Engineer: The target is a DUF4357 domain-containing protein from Pseudomonadota: MKKQSILHCDIKGLKARGYLVPNGFLVLKGSEAVHAERPSVKKWPWPRNMRQKLLEDGALIDKDVRLEFTEDVEFSSPSAAAAVIHGGHTNGLTAWKDWKGKTLKDMGSV

The starting nanobody, numbered sequentially rather than by an antibody scheme: QVQLVETGGGLVQPGGSLRLSCTASGFINPNFARTWYRQAPGKQRELVAVIGMSTGRTNYTDSVRGRFTISRDNTKNMVYLQMNSLKPEDTAVYYCNVALSGSWGQGTQVTVSS

The predicted pose of the binder on its target:
């Protein structure tokens, strides 16, 4: 398996994987997301709204203690992807890391 | 409170067919996806199929794609799983679920053997 461009997002023992793509960020099938949303969604509801849309589409399913992607999903940015996974507003430049733990911010990516 | 009831399981020969039904009652989000899972003895529960209730979009685990069809009846709040070309490895208890319901039914046993 090639190691290039795979990025990881770990939160509370959950694992998500994805890649930068020309128009955003692709989260891979089998990636996990937190079940509970952060309080910040009351002020910044986009992550809740997107998670609800994905649950309505079946692209995200409920596995009791976590959510799981049933297909690859393209987001508009690494921050948008991270927000869905974390259940609230998240800085994608620091949330997504390569296998060495180097963040997108460390790589100079936007 | 959400209540889920799975029916339609049974014993069938390899190559046969079964149609599973799921009734959901209680307070549920009518738009949230419905899912079929299955669990064989000694194995973890695995995804079988999912359907978006508002969009009708479907997805399947690879091992059943082309053989199983998930469908819905929104007016009756029912979901179905048509299972064709059944194989011994499809033997399991089948469960339906509504996303974020927090509830599981008893499931329905499907046994495929000659």
């Amino acid at each position: 398996m090639k190691k290039q461009s795979i990025l990881h997002c770990d939160i509370k023992g959950l694992k998500a994987r994805g890649y930068l793509v020309p128009n955003g960020f692709l989260v891979l099938k089998g990636s996990e997301a937190v079940h509970a949303e952060r309080p910040s969604v009351k002020k910044w509801p986009w992550p809740r709204n997107m998670r609800q849309k994905l649950l309505e589409d079946g692209a995200l399913i409920d596995k009791d203690v976590r959510l799981e992607f049933t297909e690859d999903v393209e987001f508009s940015s690494p921050s948008a992807a991270a927000a869905v996974i974390h259940g609230g507003h998240t800085n994608g430049l620091t949330a997504w890391k390569d296998w060495k733990g180097k963040t997108l911010k460390d790589m100079g990516s936007v | 409170q959400v209540q889920l009831v799975e029916t339609g399981g049974g014993l069938v020969q390899p190559g046969g067919s079964l149609r599973l039904s799921c009734t959901a009652s209680g307070f549920i989000n009518p738009n949230f996806a419905r899912t079929w899972y299955r669990q064989a003895p000694g194995k973890q529960r695995e995804l079988v199929a999912v359907i978006g209730m508002s969009t009708g979009r479907t997805n399947y685990t690879d091992s059943v794609r082309g053989r199983f069809t998930i469908s819905r009846d929104n007016t009756k709040n029912m979901v179905y799983l048509q299972m064709n070309s059944l194989k011994p490895e499809d033997t399991a208890v089948y469960y339906c679920n509504v996303a974020l319901s927090g509830s599981w039914g008893q499931g329905t046993q499907v046994t495929v053997s000659s």

Analyst: Every structure and outcome here is a computed prediction, not a measurement.

Engineer: Does the N97Y mutation make the binder hold the target more tightly or more loosely?

Analyst: More loosely, by prediction, so the starting design remains the current lead. In CDR3, N97 only grazes target D62. Tyrosine rests against it, but the binder's Y37 loses its packing with target I61, perhaps because the rigid ring crowds its neighbours.

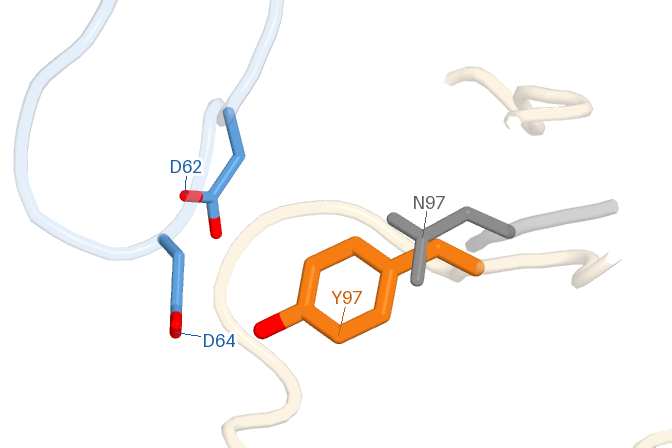
N97Y near target D62 and D64, with the old side chain gray, the new one orange and target residues blue. These views use one predicted model apiece and draw its polar contacts as dashes; some don't hold up in repeat predictions, and the text doesn't count them.

Engineer: Should I expect A33E to leave binding intact, or change it?

Analyst: Expect a change, much for the worse. The backbone of A33, in CDR1, hydrogen-bonds to that of target L55. With glutamate, no reliable binding arrangement emerges. So close an approach probably leaves little room for a long, charged side chain.

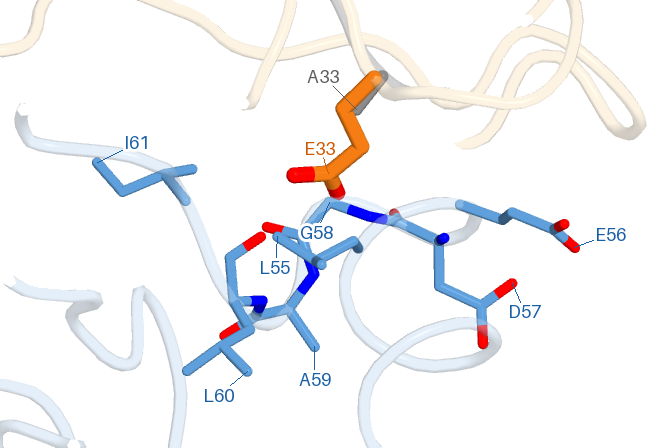
A33E overlaid on the earlier pose, beside target L55, E56 and D57.

Engineer: Is F32H bad news for binding?

Analyst: Yes, very bad, as predicted here. F32 in CDR1 lies against target Q52 and E56, whereas the histidine variant cannot be placed with confidence. Histidine is a smaller, more polar ring, but the contacts don't explain so large a loss.

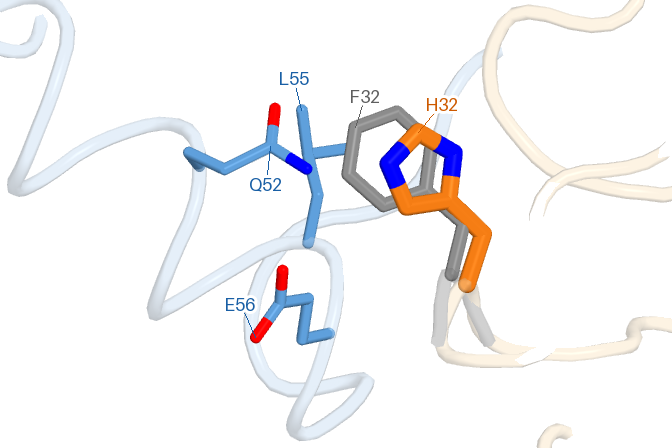
F32H with target Q52, L55 and E56.

Engineer: Does L100V bind more tightly or more loosely than the current lead?

Analyst: More loosely, in the model. L100 in CDR3 packs against target L55 and D62 and makes a backbone hydrogen bond to D62. Valine keeps only the D62 packing. Binder Y37 also loses its hold on target I61 and D62, and binder W104 its packing with target D64. Leucine's longer reach seems to help seat this whole patch.

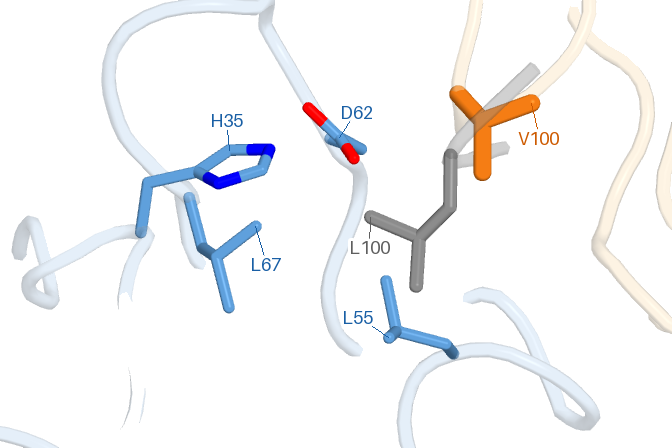
L100V among target H35, L55, D62 and L67.

Engineer: Would F32S preserve binding or alter it?

Analyst: Predicted binding is about the same, so the current lead stays. Serine gives up the ring's packing and merely brushes target E56. Binder N29 gains a hydrogen bond to E56, binder A33 switches its backbone bond from target L55 to E56, and binder V50 meets target T70. These gains may offset the missing ring and the lost packing of binder N31 and Y37.

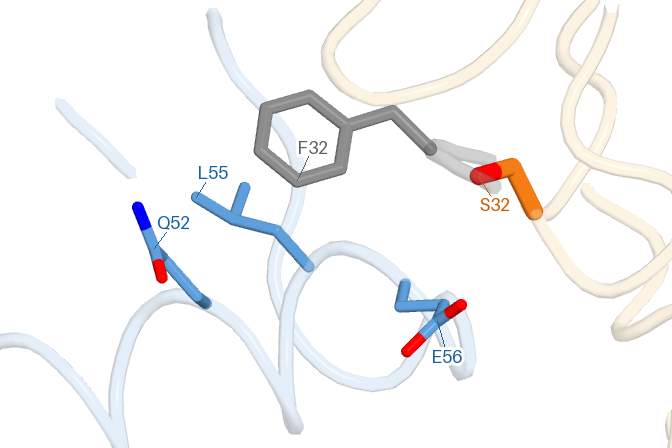
F32S beside target Q52, L55 and E56.

Engineer: Are F32W, N97R and A99L together bad news?

Analyst: Yes, predicted binding falls sharply. The binder's F32 lies against target Q52 and E56, while N97 and A99 in CDR3 skim target D62. With all three enlarged, there is no dependable pose. Crowding is plausible, but this round cannot single out one mutation.

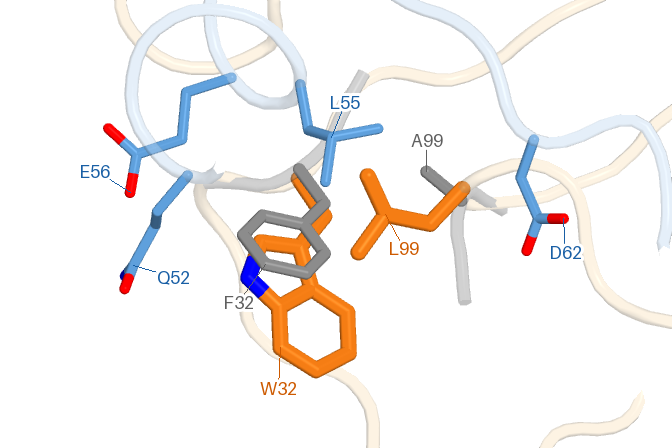
F32W and A99L overlaid on the earlier pose, with target Q52, L55, E56 and D62.

Engineer: Is binding tighter or looser with A33S?

Analyst: Looser, the prediction says. Serine keeps the backbone bond to target L55 and adds another hydrogen bond to that backbone, so the contacts don't explain the loss. Taking a hydroxyl out of water may cost more than the new bond repays.

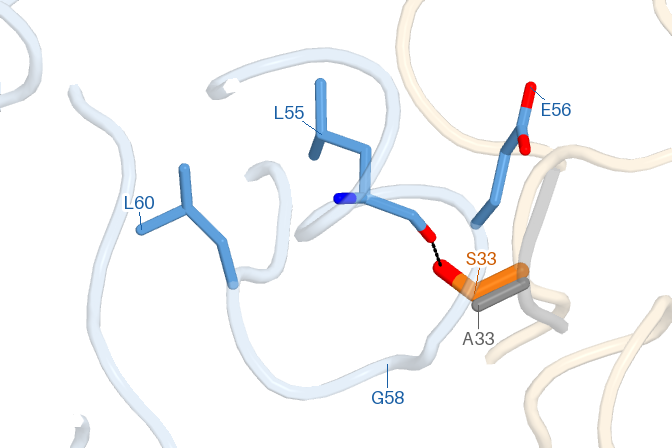
A33S with target L55, E56, G58 and L60.

Engineer: Should binding stay intact with F32Y, G52A and M53R combined?

Analyst: No, expect it to become far weaker. In the current lead, F32 meets target Q52 and E56, and G52 and M53 in CDR2 lightly touch E56. The variant has no convincing placement, and the added hydroxyl, methyl and charge cannot be judged separately from this round.

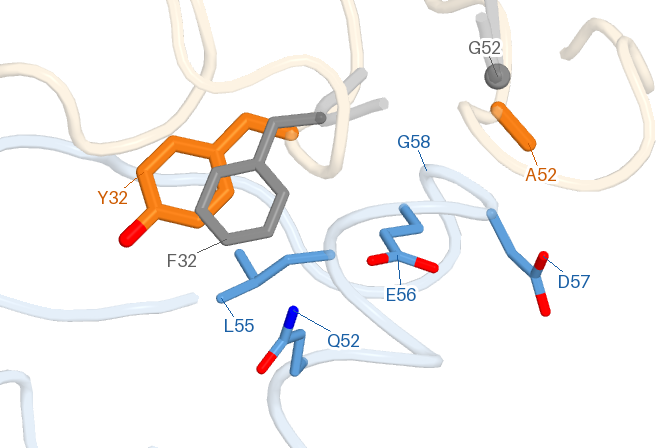
F32Y and G52A overlaid on the earlier pose, near target Q52, E56 and D57.

Engineer: Is R57W bad news for the binder?

Analyst: Yes, the computed loss is large. Binder R57, in CDR2, forms salt bridges with target D57 and E71. With tryptophan the complex becomes uncertain, probably because a bulky, neutral ring cannot complement those two negative charges.

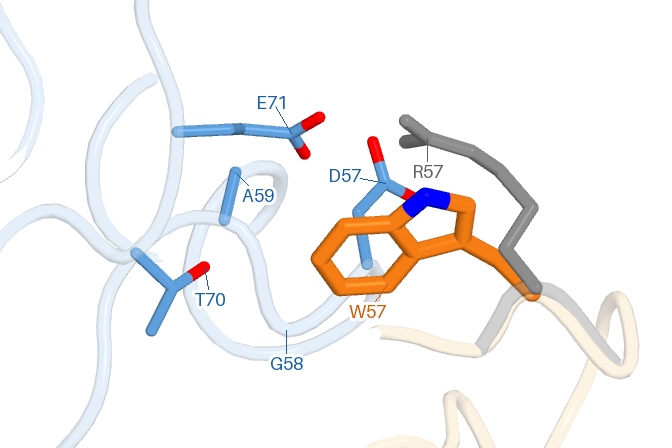
R57W overlaid on the earlier pose, with target D57, G58 and E71.

Engineer: Does S101N tighten binding or loosen it?

Analyst: Neither; it is predicted to bind about as well, and is not carried forward. Neither serine nor asparagine makes a lasting target contact from this CDR3 position, which likely explains why the polar swap matters so little.

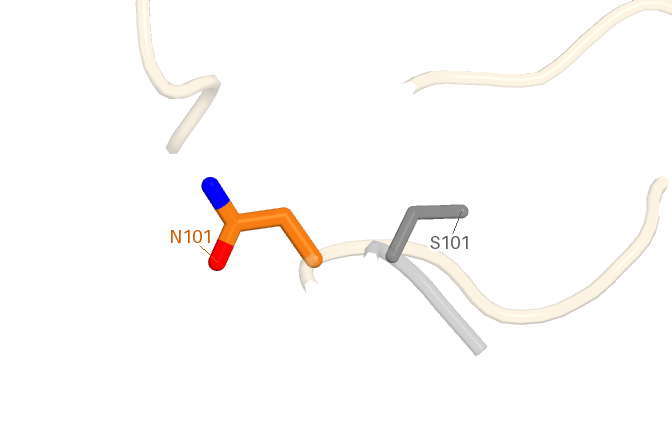
S101N, with no target residue close enough to be drawn.

Engineer: Will V50M leave binding as it is?

Analyst: No, it changes predicted binding for the worse. V50 in CDR2 sits against target G58, and the methionine variant finds no trustworthy pose. Packing against glycine means approaching the backbone itself, which may suit compact valine better than a longer chain.

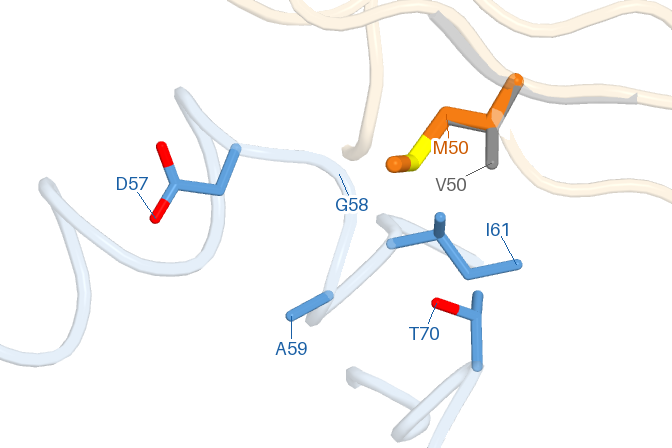
V50M overlaid on the earlier pose, near target G58, I61 and T70.

Engineer: Is the combination of F32K, T35W and V50Q bad news?

Analyst: Yes, modelled binding is far worse. In the current lead, F32 contacts target Q52 and E56, T35 in CDR1 grazes target I61, and V50 meets target G58. The variant has no reliable fit. Making two hydrophobic residues polar could hurt, as could tryptophan's bulk, but their effects are entangled.

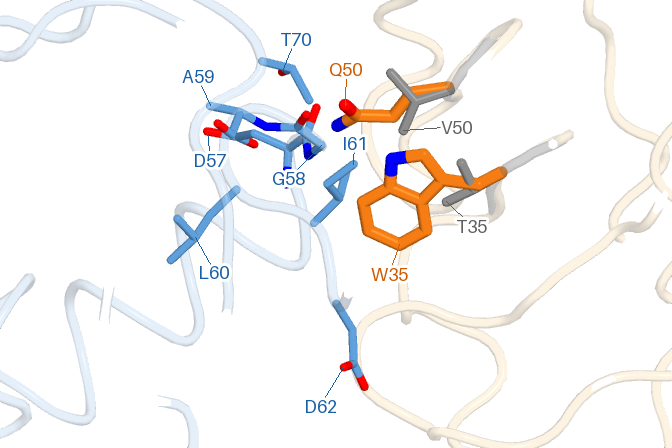
V50Q and T35W overlaid on the earlier pose, with target G58, I61 and D62.

Engineer: Does G52L bind more tightly or more loosely?

Analyst: Far more loosely, by prediction. The binder's glycine just reaches target E56 and D57, at the end of a helix. With leucine, the binder cannot be placed reliably, suggesting that the gap is too small for a large, branched side chain.

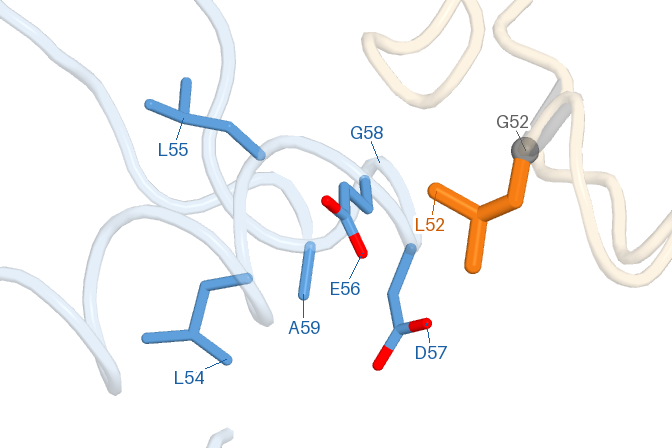
G52L overlaid on the earlier pose, beside target E56, D57 and G58.

Engineer: Should I expect F32W alone to change binding?

Analyst: Yes, expect a large change for the worse. Phenylalanine's packing against target Q52 and E56 gives way to an uncertain pose. Since serine is tolerated and histidine is not, this site may cope better with no ring than with a mismatched one.

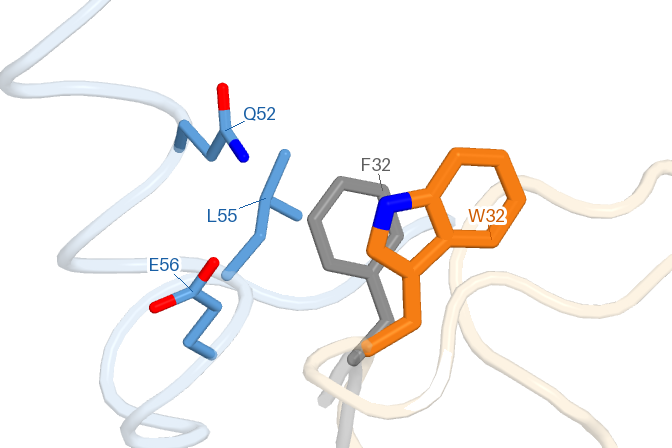
F32W overlaid on the earlier pose, with target Q52, L55 and E56.

Engineer: Is N97K bad news?

Analyst: Neither good nor bad in the predictions, so the current lead stands. Lysine turns a glancing contact with target D62 into packing, but forms no salt bridge despite the opposite charges. Unlike tyrosine, it spares the packing of binder Y37, possibly because it is flexible.

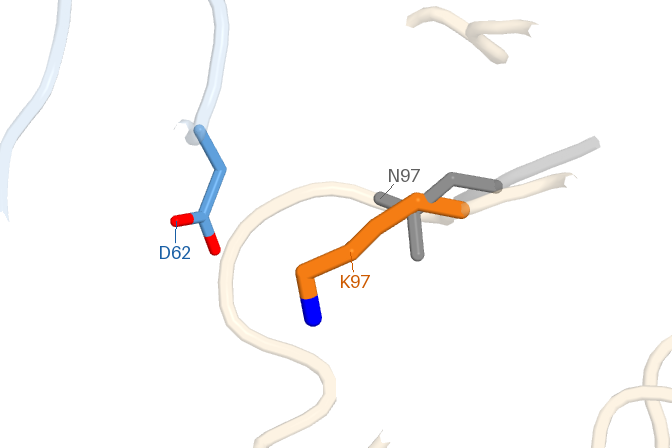
N97K beside target D62.

Engineer: Does G52A alone give tighter or looser binding?

Analyst: Tighter, as modelled, and it becomes the current lead. Where glycine only skims target E56 and D57, alanine packs against D57. Binder R57 gains a hydrogen bond to that residue's backbone, though binder V50 loses its packing with target G58. A methyl seems to fill a gap too small for leucine. The earlier loss with F32Y and M53R therefore cannot be blamed on G52A alone.

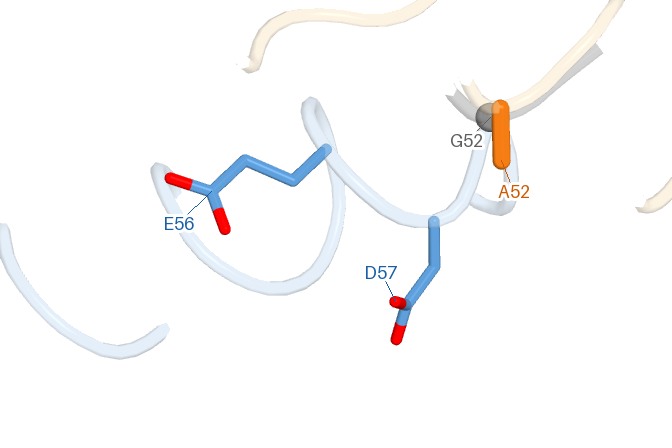
G52A with target E56 and D57.

Engineer: On top of G52A, do A33Q, N59K and L100E leave binding intact?

Analyst: No, predicted binding is far worse, so only G52A is kept. Binder A33 and N59, the latter in CDR2, hydrogen-bond to the target backbone at L55 and T70 respectively. Binder L100 packs against target L55 and bonds to D62. The variant has no credible pose. Glutamate near acidic D62 could be repelled, but any of the three mutations may contribute.

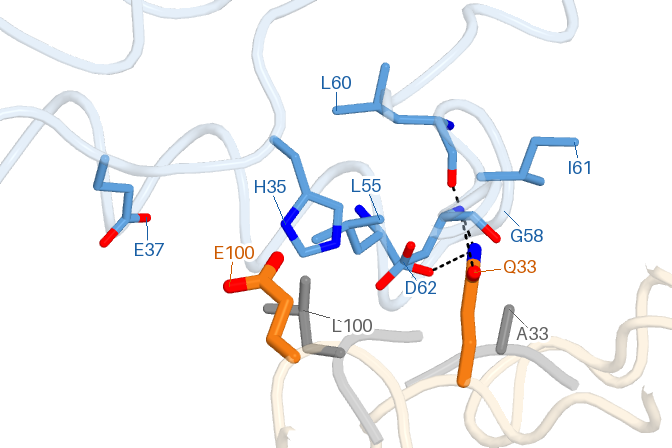
A33Q and L100E among target H35, E37, L55 and D62.

Engineer: Is adding N29S, T55N and A99P bad news?

Analyst: No, it's good news for predicted binding, and this becomes the current lead. Binder position 29, in CDR1, has no lasting contact either way. In CDR2, N55 hydrogen-bonds to the backbone of target D57, where threonine has no stable contact. In CDR3, P99 packs against target L55, which alanine only brushes, and may also stiffen the loop.

Binder Y37, L47 and V50 gain packing with target D64, K63 and I61 respectively. In exchange, binder F32 and A33 lose their packing and backbone bond with target L55, and binder T35 its packing with I61. No single mutation can take the credit.

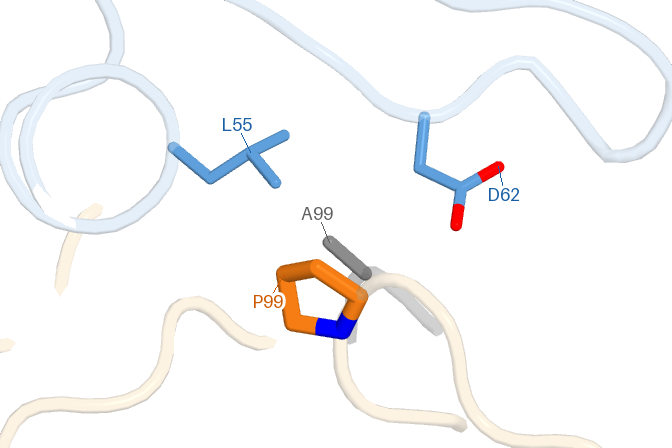
A99P beside target L55 and D62.

Engineer: Which design comes out best overall?

Analyst: The one carrying N29S, G52A, T55N and A99P. It is predicted to bind far better than the start, with a confidently modelled interface: QVQLVETGGGLVQPGGSLRLSCTASGFISPNFARTWYRQAPGKQRELVAVIAMSNGRTNYTDSVRGRFTISRDNTKNMVYLQMNSLKPEDTAVYYCNVPLSGSWGQGTQVTVSS

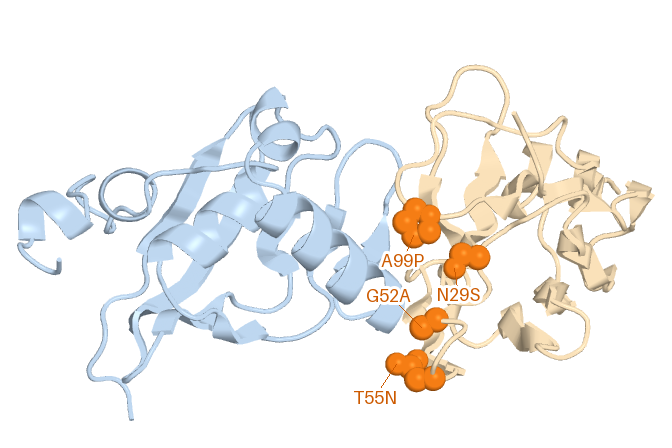
The whole final complex, with the target pale blue, the binder pale orange and side chains that differ from the start as orange spheres.

Engineer: What does this target want from a binder?

Analyst: The predictions favor a close fit along the target's acidic helix end and the following strand and loop, from L55 to D64. In CDR3, they favor leucine at 100, which reaches target H35, L55 and L67 and makes a backbone bond to D62. In CDR2, they favor compact valine at 50, alanine at 52, and arginine at 57 for a salt bridge with target E71. Binder S29, N55 and P99 are supported only as a set.

The binder's framework carries much of the rest, although no round varies it. Y37 bonds to the backbone of target D62, L47 covers target I61 and K63, and R45 and W104 meet target D64, the arginine through a salt bridge.

On the binder, the predictions disfavor leucine at 52, methionine at 50, tyrosine at 97, valine at 100, tryptophan at 57, polar replacements for A33 and the other rings tried in place of F32. They favor small additions that fill a gap, and an extra contact alone does not ensure better predicted binding.